# Mutating a minibinder against a YceI-like protein

The target is a lipid/polyisoprenoid-binding YceI-like domain-containing protein from Actinomycetes.

Target sequence: MTLASVVPTGLAAGTWHIDPSHSEVSFSLRHMGLFKVRGSFAVFTGQVVVDPEVEKSSVVVEVQMTSVDTRDPNRDGHLRSPDFFDCEKFPVMTFRSSSVRVDGDRPVLVGELTVKDVTRPFELAVEPIGVIGDPMGKQRSGFLATGELSRADFGITFNIPMAGSDVVIGDKVQVSIEVQAVLDDGQAADQA

Starting binder sequence: SGRISEEELFEELREALRELLPDMSDEEIDAMAAVIQHLAITMEEEEAVRKLRAVFLFLPEEVAGDPGESFERFRDRFIELRRRARGQ

Here is the predicted structure of the unmutated complex.
């Protein structure tokens, strides 16, 4: 009932593949409590399987961690190191969800995020943008997904201590994902 | 001699950072100088320099331009001031 009212008009059941060239996986955090530090990941893949019962829809996303881009090569190198992502050992971050819930008036993807060797429950609040036909005749959907995580929960604890209990590099990471996805125009025939 | 107090260390750090990072506000310079002062007082040189690098690398480009270059330009000054503050 309430979940049906938040489904975007024209979001057909089937497999929608994420279009990386029209999508952005980004994050931000605070440095010294004053500066907002922003970054993104340039290389990722994913798909959304929209179920006729939307709450059973699923999402899989894989992010190549070496593709981190904060517009500073030295910072990017530090982020790839064992102090942060340790990309040589853990090259991929994954998100997997198999259910959608309504929280207030927004859909929420309910899933698990794996960073390094740690898997945690993770939820993304979703704002549907719309569904259109593109110039090639494909159905294209747009979504904004947002969430927050603690990097320490994934074992990313590098920091710079201050007098007292304060730390210099923020623990809370804001996640912002702008997605366009294209409906698979091959026959998505479900024999089940 | 040549030793400096912790208050003199803070002021020297402020002055050096303001020259290096002219687009930072007074509040931002003071916050950064306080962080760097704490590193100088509480850590051995190698670890202090490693943490100092992170202080610079996480500055946004709007104030630092090239944070890695800014760190490299500041590092020797930091080491000198740290040694003077510790009587070394």
């Amino acid at each position: 009932m309430t979940l049906a009212s938040v489904v975007p008009t024209g979001l057909a059941a089937g497999t929608w593949h994420i279009d990386p060239s029209h999508s952005e996986v980004s994050f931000s955090l605070r440095h010294m409590g004053l500066f907002k530090v922003r970054g993104s990941f340039a290389v990722f893949t994913g798909q959304v399987v929209v179920d006729p019962e939307v709450e059973k829809s699923s999402v899989v996303v894989e992010v190549q961690m070496t593709s981190v881009d904060t517009r500073d090569p030295n910072r990017d190198g530090h982020l790839r190191s064992p102090d942060f992502f340790d990309c040589e050992k853990f090259p991929v971050m994954t998100f997997r969800s198999s259910s959608v819930r309504v929280d207030g008036d927004r859909p929420v993807l309910v899933g698990e995020l794996t960073v390094k060797d740690v898997t945690r429950p993770f939820e993304l609040a979703v704002e549907p943008i719309g569904v259109i036909g593109d110039p090639m005749g494909k159905q294209r959907s747009g979504f904004l997904a947002t969430g927050e995580l603690s990097r320490a929960d994934f074992g990313i604890t590098f920091n710079i201590p201050m007098a007292g209990s304060d730390v210099v590099i923020g623990d809370k990471v804001q996640v912002s994902i702008e997605v366009q996805a294209v409906l698979d125009d091959g026959q998505a025939a479900d024999q089940a | 001699s040549g030793r400096i107090s912790e208050e003199e260390l803070f002021e020297e750090l402020r002055e050096a950072l303001r020259e290096l990072l002219p687009d930072m506000s007074d509040e931002e310079i003071d916050a950064m100088a306080a962080v760097i002062q704490h590193l100088a007082i509480t850590m051995e040189e190698e670890e202090a320099v490693r943490k100092l690098r992170a202080v610079f690398l996480f500055l946004p480009e709007e104030v630092a331009g090239d944070p890695g270059e800014s760190f490299e330009r500041f590092r020797d000054r930091f080491i000198e001031l740290r040694r003077r503050a510790r009587g070394q």

Every structure here, and every judgment of how a mutation affects binding, is computed rather than measured.

## 1. F58Q

Think of F58Q as a large downgrade to predicted binding against the starting design, our first reference. On the binder's third helix, F58 nestles among the target's H31, V37, R75, L79, F84 and I169. With glutamine there, the binder cannot be placed reliably, so we have no new contacts to read. Presumably a polar amide is a poor substitute for an aromatic ring in this largely hydrophobic pocket.

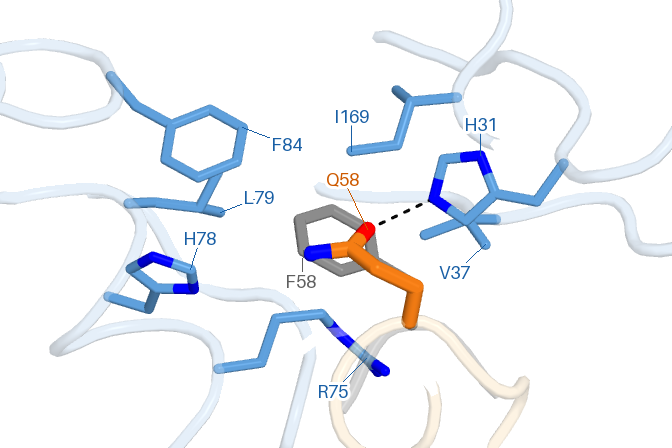
F58Q near target H31, V37, R75, L79, F84 and I169, with the old side chain gray, the new one orange and target residues blue. Here and below, any dashes link polar atoms that lie close in one sampled model; only those that persist from model to model count as bonds in the text.

## 2. K51A

The K51A mutant is modelled as a severely compromised binder. K51, also on helix 3, lies along target F158 and I160 and hydrogen-bonds to the backbone of N159. Alanine only grazes I160, and the neighboring salt bridge from binder R50 to target D83 goes too. Lysine seems to serve this target loop twice over, with a greasy stem and a polar tip.

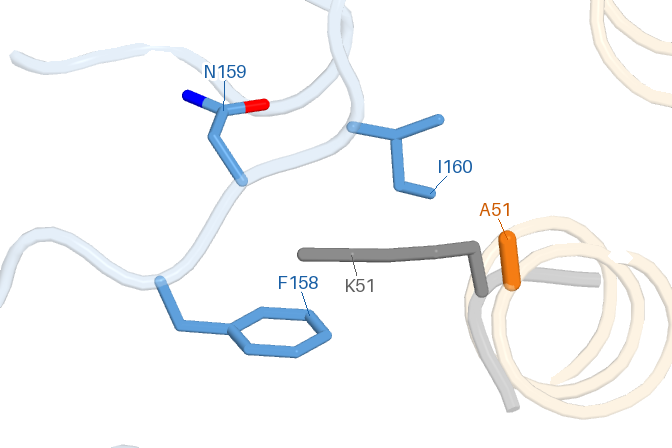
K51A beside target F158, N159 and I160.

## 3. K51V

With K51V, the binder is expected to bind the target less readily. Valine holds on to target I160 but gives up F158 and the hydrogen bond to N159. That remaining hydrophobic contact may be why it costs less than alanine. The starting design remains the reference.

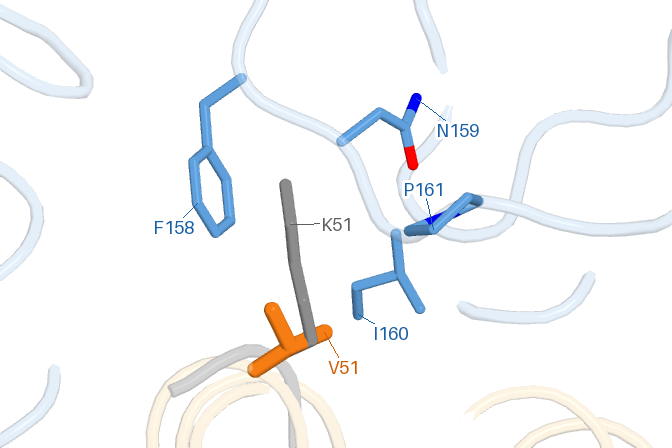
K51V along the target stretch from F158 to P161.

## 4. V55L

Predicted affinity improves after V55L, and this mutant becomes the reference. On helix 3, valine touches target I160 and makes a backbone hydrogen bond to target H31. Leucine keeps both and also reaches the target's M32, although binder V35 loses its own contact with that methionine. The extra carbon probably fills the space between the target's hydrophobic side chains more snugly.

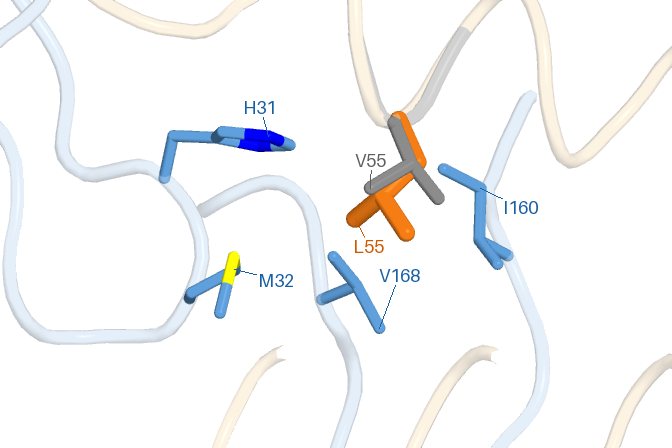
V55L among target H31, M32, I160 and V168.

## 5. M32L

Read M32L as a downgrade to computed binding. The binder's M32, on helix 2, rests against the target's own M32, and leucine does the same. Elsewhere, a salt bridge between binder E61 and target R71 disappears. The local contacts do not explain the loss, though a branched side chain may settle less easily here. Methionine stays.

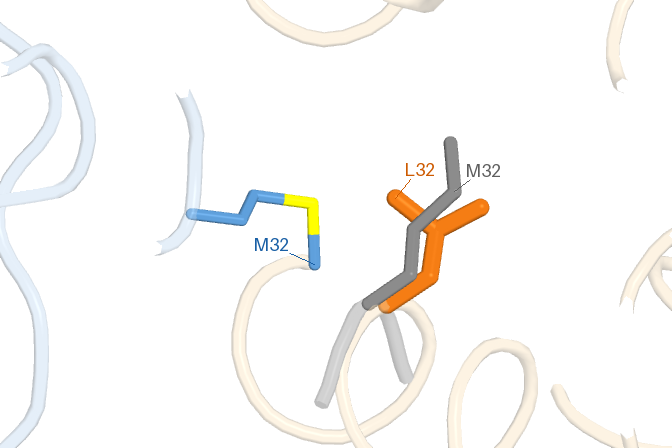
The binder's M32L mutation opposite the target's M32.

## 6. H38Y

The H38Y mutant behaves about the same as the reference in the prediction. From helix 2, either ring leans on target P161, M162 and A163. This patch appears to accept both flat side chains without rewarding the larger one, and the mutation is not carried forward.

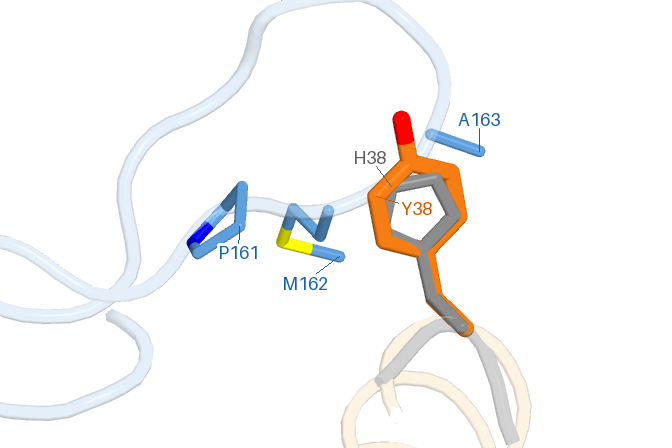
H38Y alongside target P161, M162 and A163.

## 7. L55M

Given L55M, the binder is predicted to engage the target less readily. Methionine preserves the backbone hydrogen bond to target H31 and the contacts with target M32 and I160, and even extends to V168. Extra reach is evidently not enough. Since leucine beats both valine and methionine, I suspect it offers sufficient length without the cost of ordering a more flexible chain.

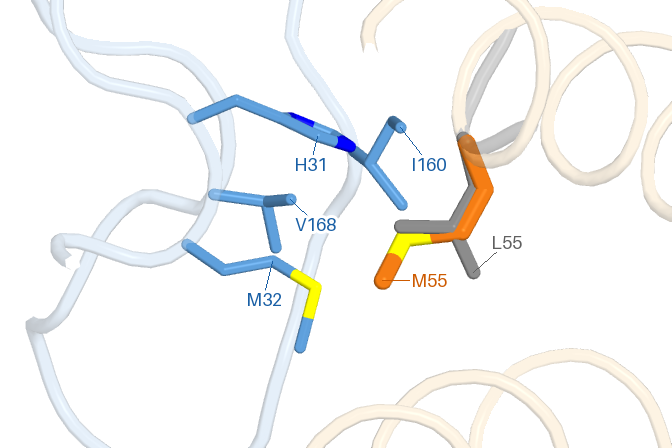
L55M with target H31, M32, I160 and V168.

## 8. F58E

Computed affinity falls sharply after F58E. Glutamate hydrogen-bonds to target H31 and still touches H31 and I169, but abandons V37, R75, L79 and F84. Nearby, binder L55 gains target V168 while losing its backbone bond to H31, and binder K51 parts from target I160.

A like-charge approach between binder D66 and target D72 is relieved, but that does not rescue the mutant. Together with the glutamine result, this suggests the pocket needs a large nonpolar occupant.

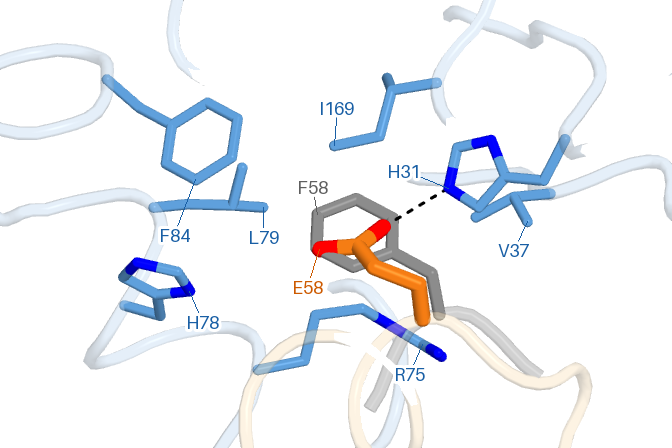
F58E amid target H31, V37, R75, L79, F84 and I169.

## 9. L57H

Think of L57H as a major setback for modelled binding. Near the end of helix 3, L57 sits against target N74 and R75, with a backbone hydrogen bond to R75. Histidine retains that bond, but now lies against D72 and N74 and hydrogen-bonds to both.

Meanwhile binder M24, M32 and A54 lose touch with target F35, M32 and I160, respectively. The new polar bonds seem to come at the expense of hydrophobic contact across the interface.

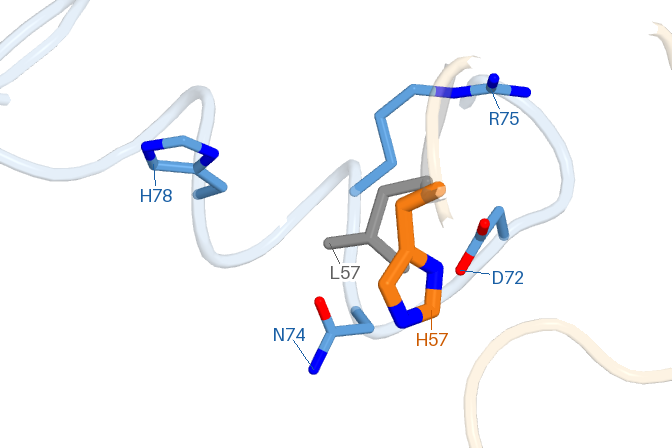
L57H near target D72, N74, R75 and H78.

## 10. E28K

The E28K mutant comes out as a much weaker predicted binder. On helix 2, glutamate and lysine both lie against target L34 and F35, but binder M24 loses its contact with F35. The charge reversal may disturb this corner of the binder, although the contacts alone hardly account for so large a drop.

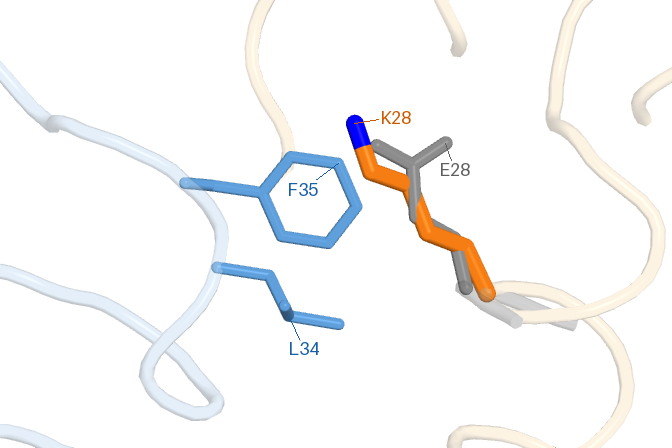
E28K beside target L34 and F35.

## 11. R50Y

Carrying R50Y, the binder is expected to bind the target more readily. Arginine on helix 3 forms a salt bridge with target D83. Tyrosine replaces this with a hydrogen bond and settles against both D83 and target F158. The likely advantage is that it keeps a polar partner for the aspartate while covering some aromatic surface. The reference now carries V55L and R50Y.

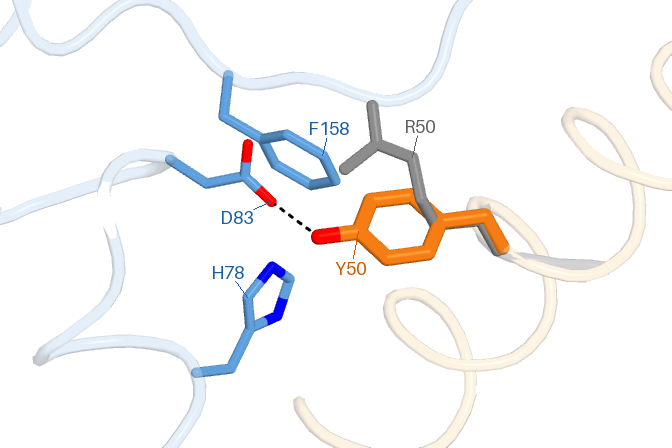
R50Y with target H78, D83 and F158.

## 12. R53A

Predicted affinity is greatly reduced after R53A. On helix 3, R53 only brushes target N74, and alanine makes no lasting contact with the target. Next door, binder A54 loses target I160. These small changes do not explain the size of the effect, but the arginine might help to support or position its helix.

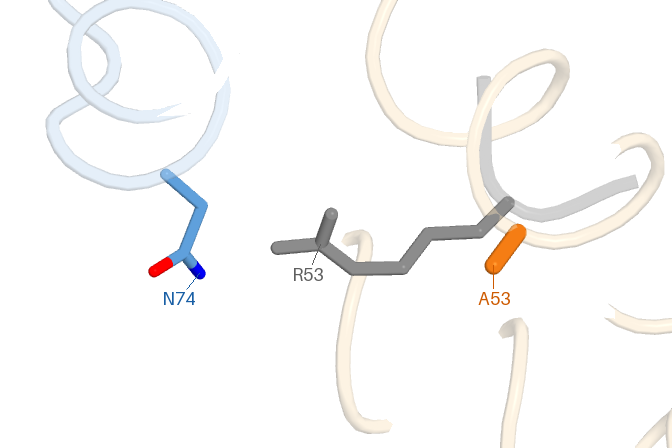
R53A near target N74.

## 13. L59V

Count L59V as a steep downgrade to predicted binding. In the loop after helix 3, L59 rests on target F35 and makes a backbone hydrogen bond to target R75. Valine loses both and merely skims H31 and R75, while binder E28 lets go of target L34. A shorter side chain that branches close to the backbone may both fall short of F35 and reshape the loop.

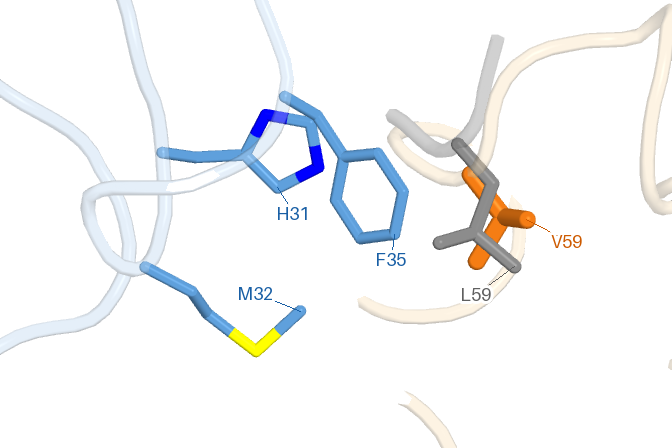
L59V near target H31, M32 and F35.

## 14. P60Q

The P60Q mutant is computed to be a badly compromised binder. Proline, in the same loop, sits against target F35, whereas glutamine contacts and hydrogen-bonds to target D72.

The changes spread widely. Binder M32 picks up target F35 and binder L57 picks up target H78, but binder A54 loses target I160, and L55 loses both target M32 and its backbone bond to H31. Proline's rigidity probably helps keep the loop and the preceding helix seated.

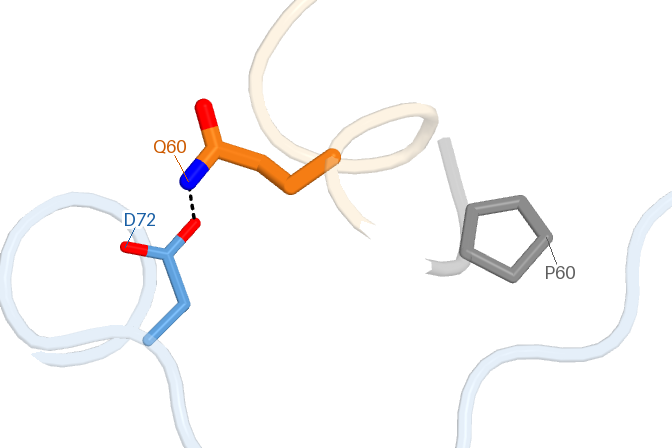
P60Q near target D72, with the old binder superposed on the new pose.

## 15. L55M

With L55M, this time alongside Y50, the binder is again predicted to bind less readily. Methionine keeps leucine's contacts with target H31, M32 and I160 and adds V168, while the salt bridge from binder E61 to target R71 is lost. Seeing the same outcome in both backgrounds strengthens the inference that leucine's shape suits this site.

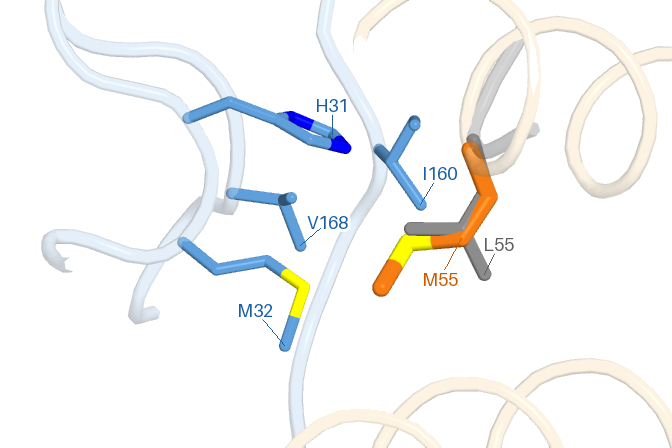
L55M surrounded by target H31, M32, I160 and V168.

## 16. E61N

Modelled affinity is essentially unchanged after E61N. This loop position trades its salt bridge with target R71 for hydrogen bonds to the R71 backbone and to target R75. Binder E62 takes over the salt bridge, which plausibly compensates. The reference keeps E61.

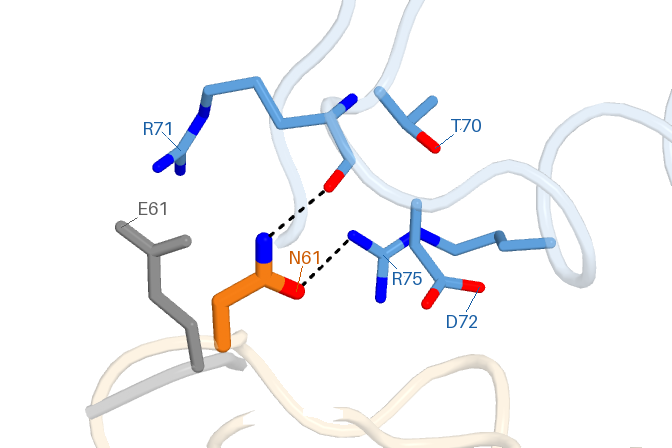
E61N near target T70, R71, D72 and R75.

## What the target wants from a binder

The best design carries V55L and R50Y. It is predicted to bind far better than the starting design, and its interface is modelled with confidence.

Final binder sequence: SGRISEEELFEELREALRELLPDMSDEEIDAMAAVIQHLAITMEEEEAVYKLRALFLFLPEEVAGDPGESFERFRDRFIELRRRARGQ

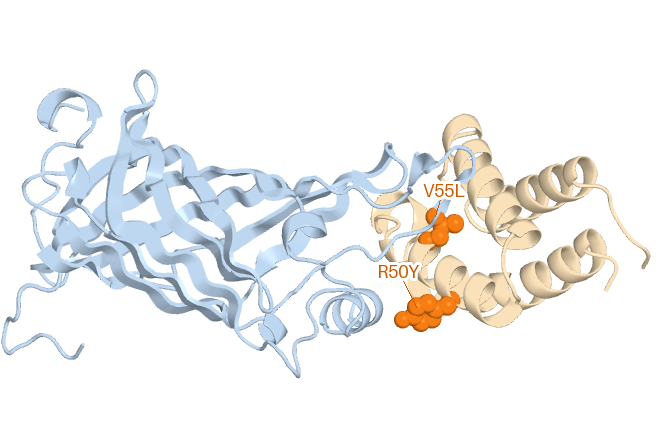
The final complex, with the target pale blue, the binder pale orange and the side chains changed by V55L and R50Y as orange spheres.

The predictions favor an interface built around the binder's third helix. Position 58 wants a large nonpolar side chain, here phenylalanine, in the pocket that includes target V37, L79, F84 and I169. Position 55 does best with leucine against target M32 and I160. Tyrosine at 50 and lysine at 51 each combine nonpolar contact with a hydrogen bond, together engaging target D83 and the loop from F158 to I160.

Around that core, the predictions favor keeping binder L59 and P60 against target F35, leucine at 57, methionine at 32, glutamate at 28 and arginine at 53, even though the last scarcely meets the target. There is some latitude at binder positions 38 and 61, which accept tyrosine and asparagine, respectively.

The predictions argue against polar replacements at 58, shorter side chains at 51, 53 or 59, methionine at 55 and charge reversal at 28. They also disfavor gaining hydrogen bonds to target D72 from position 57 or 60 when hydrophobic contacts are given up in exchange.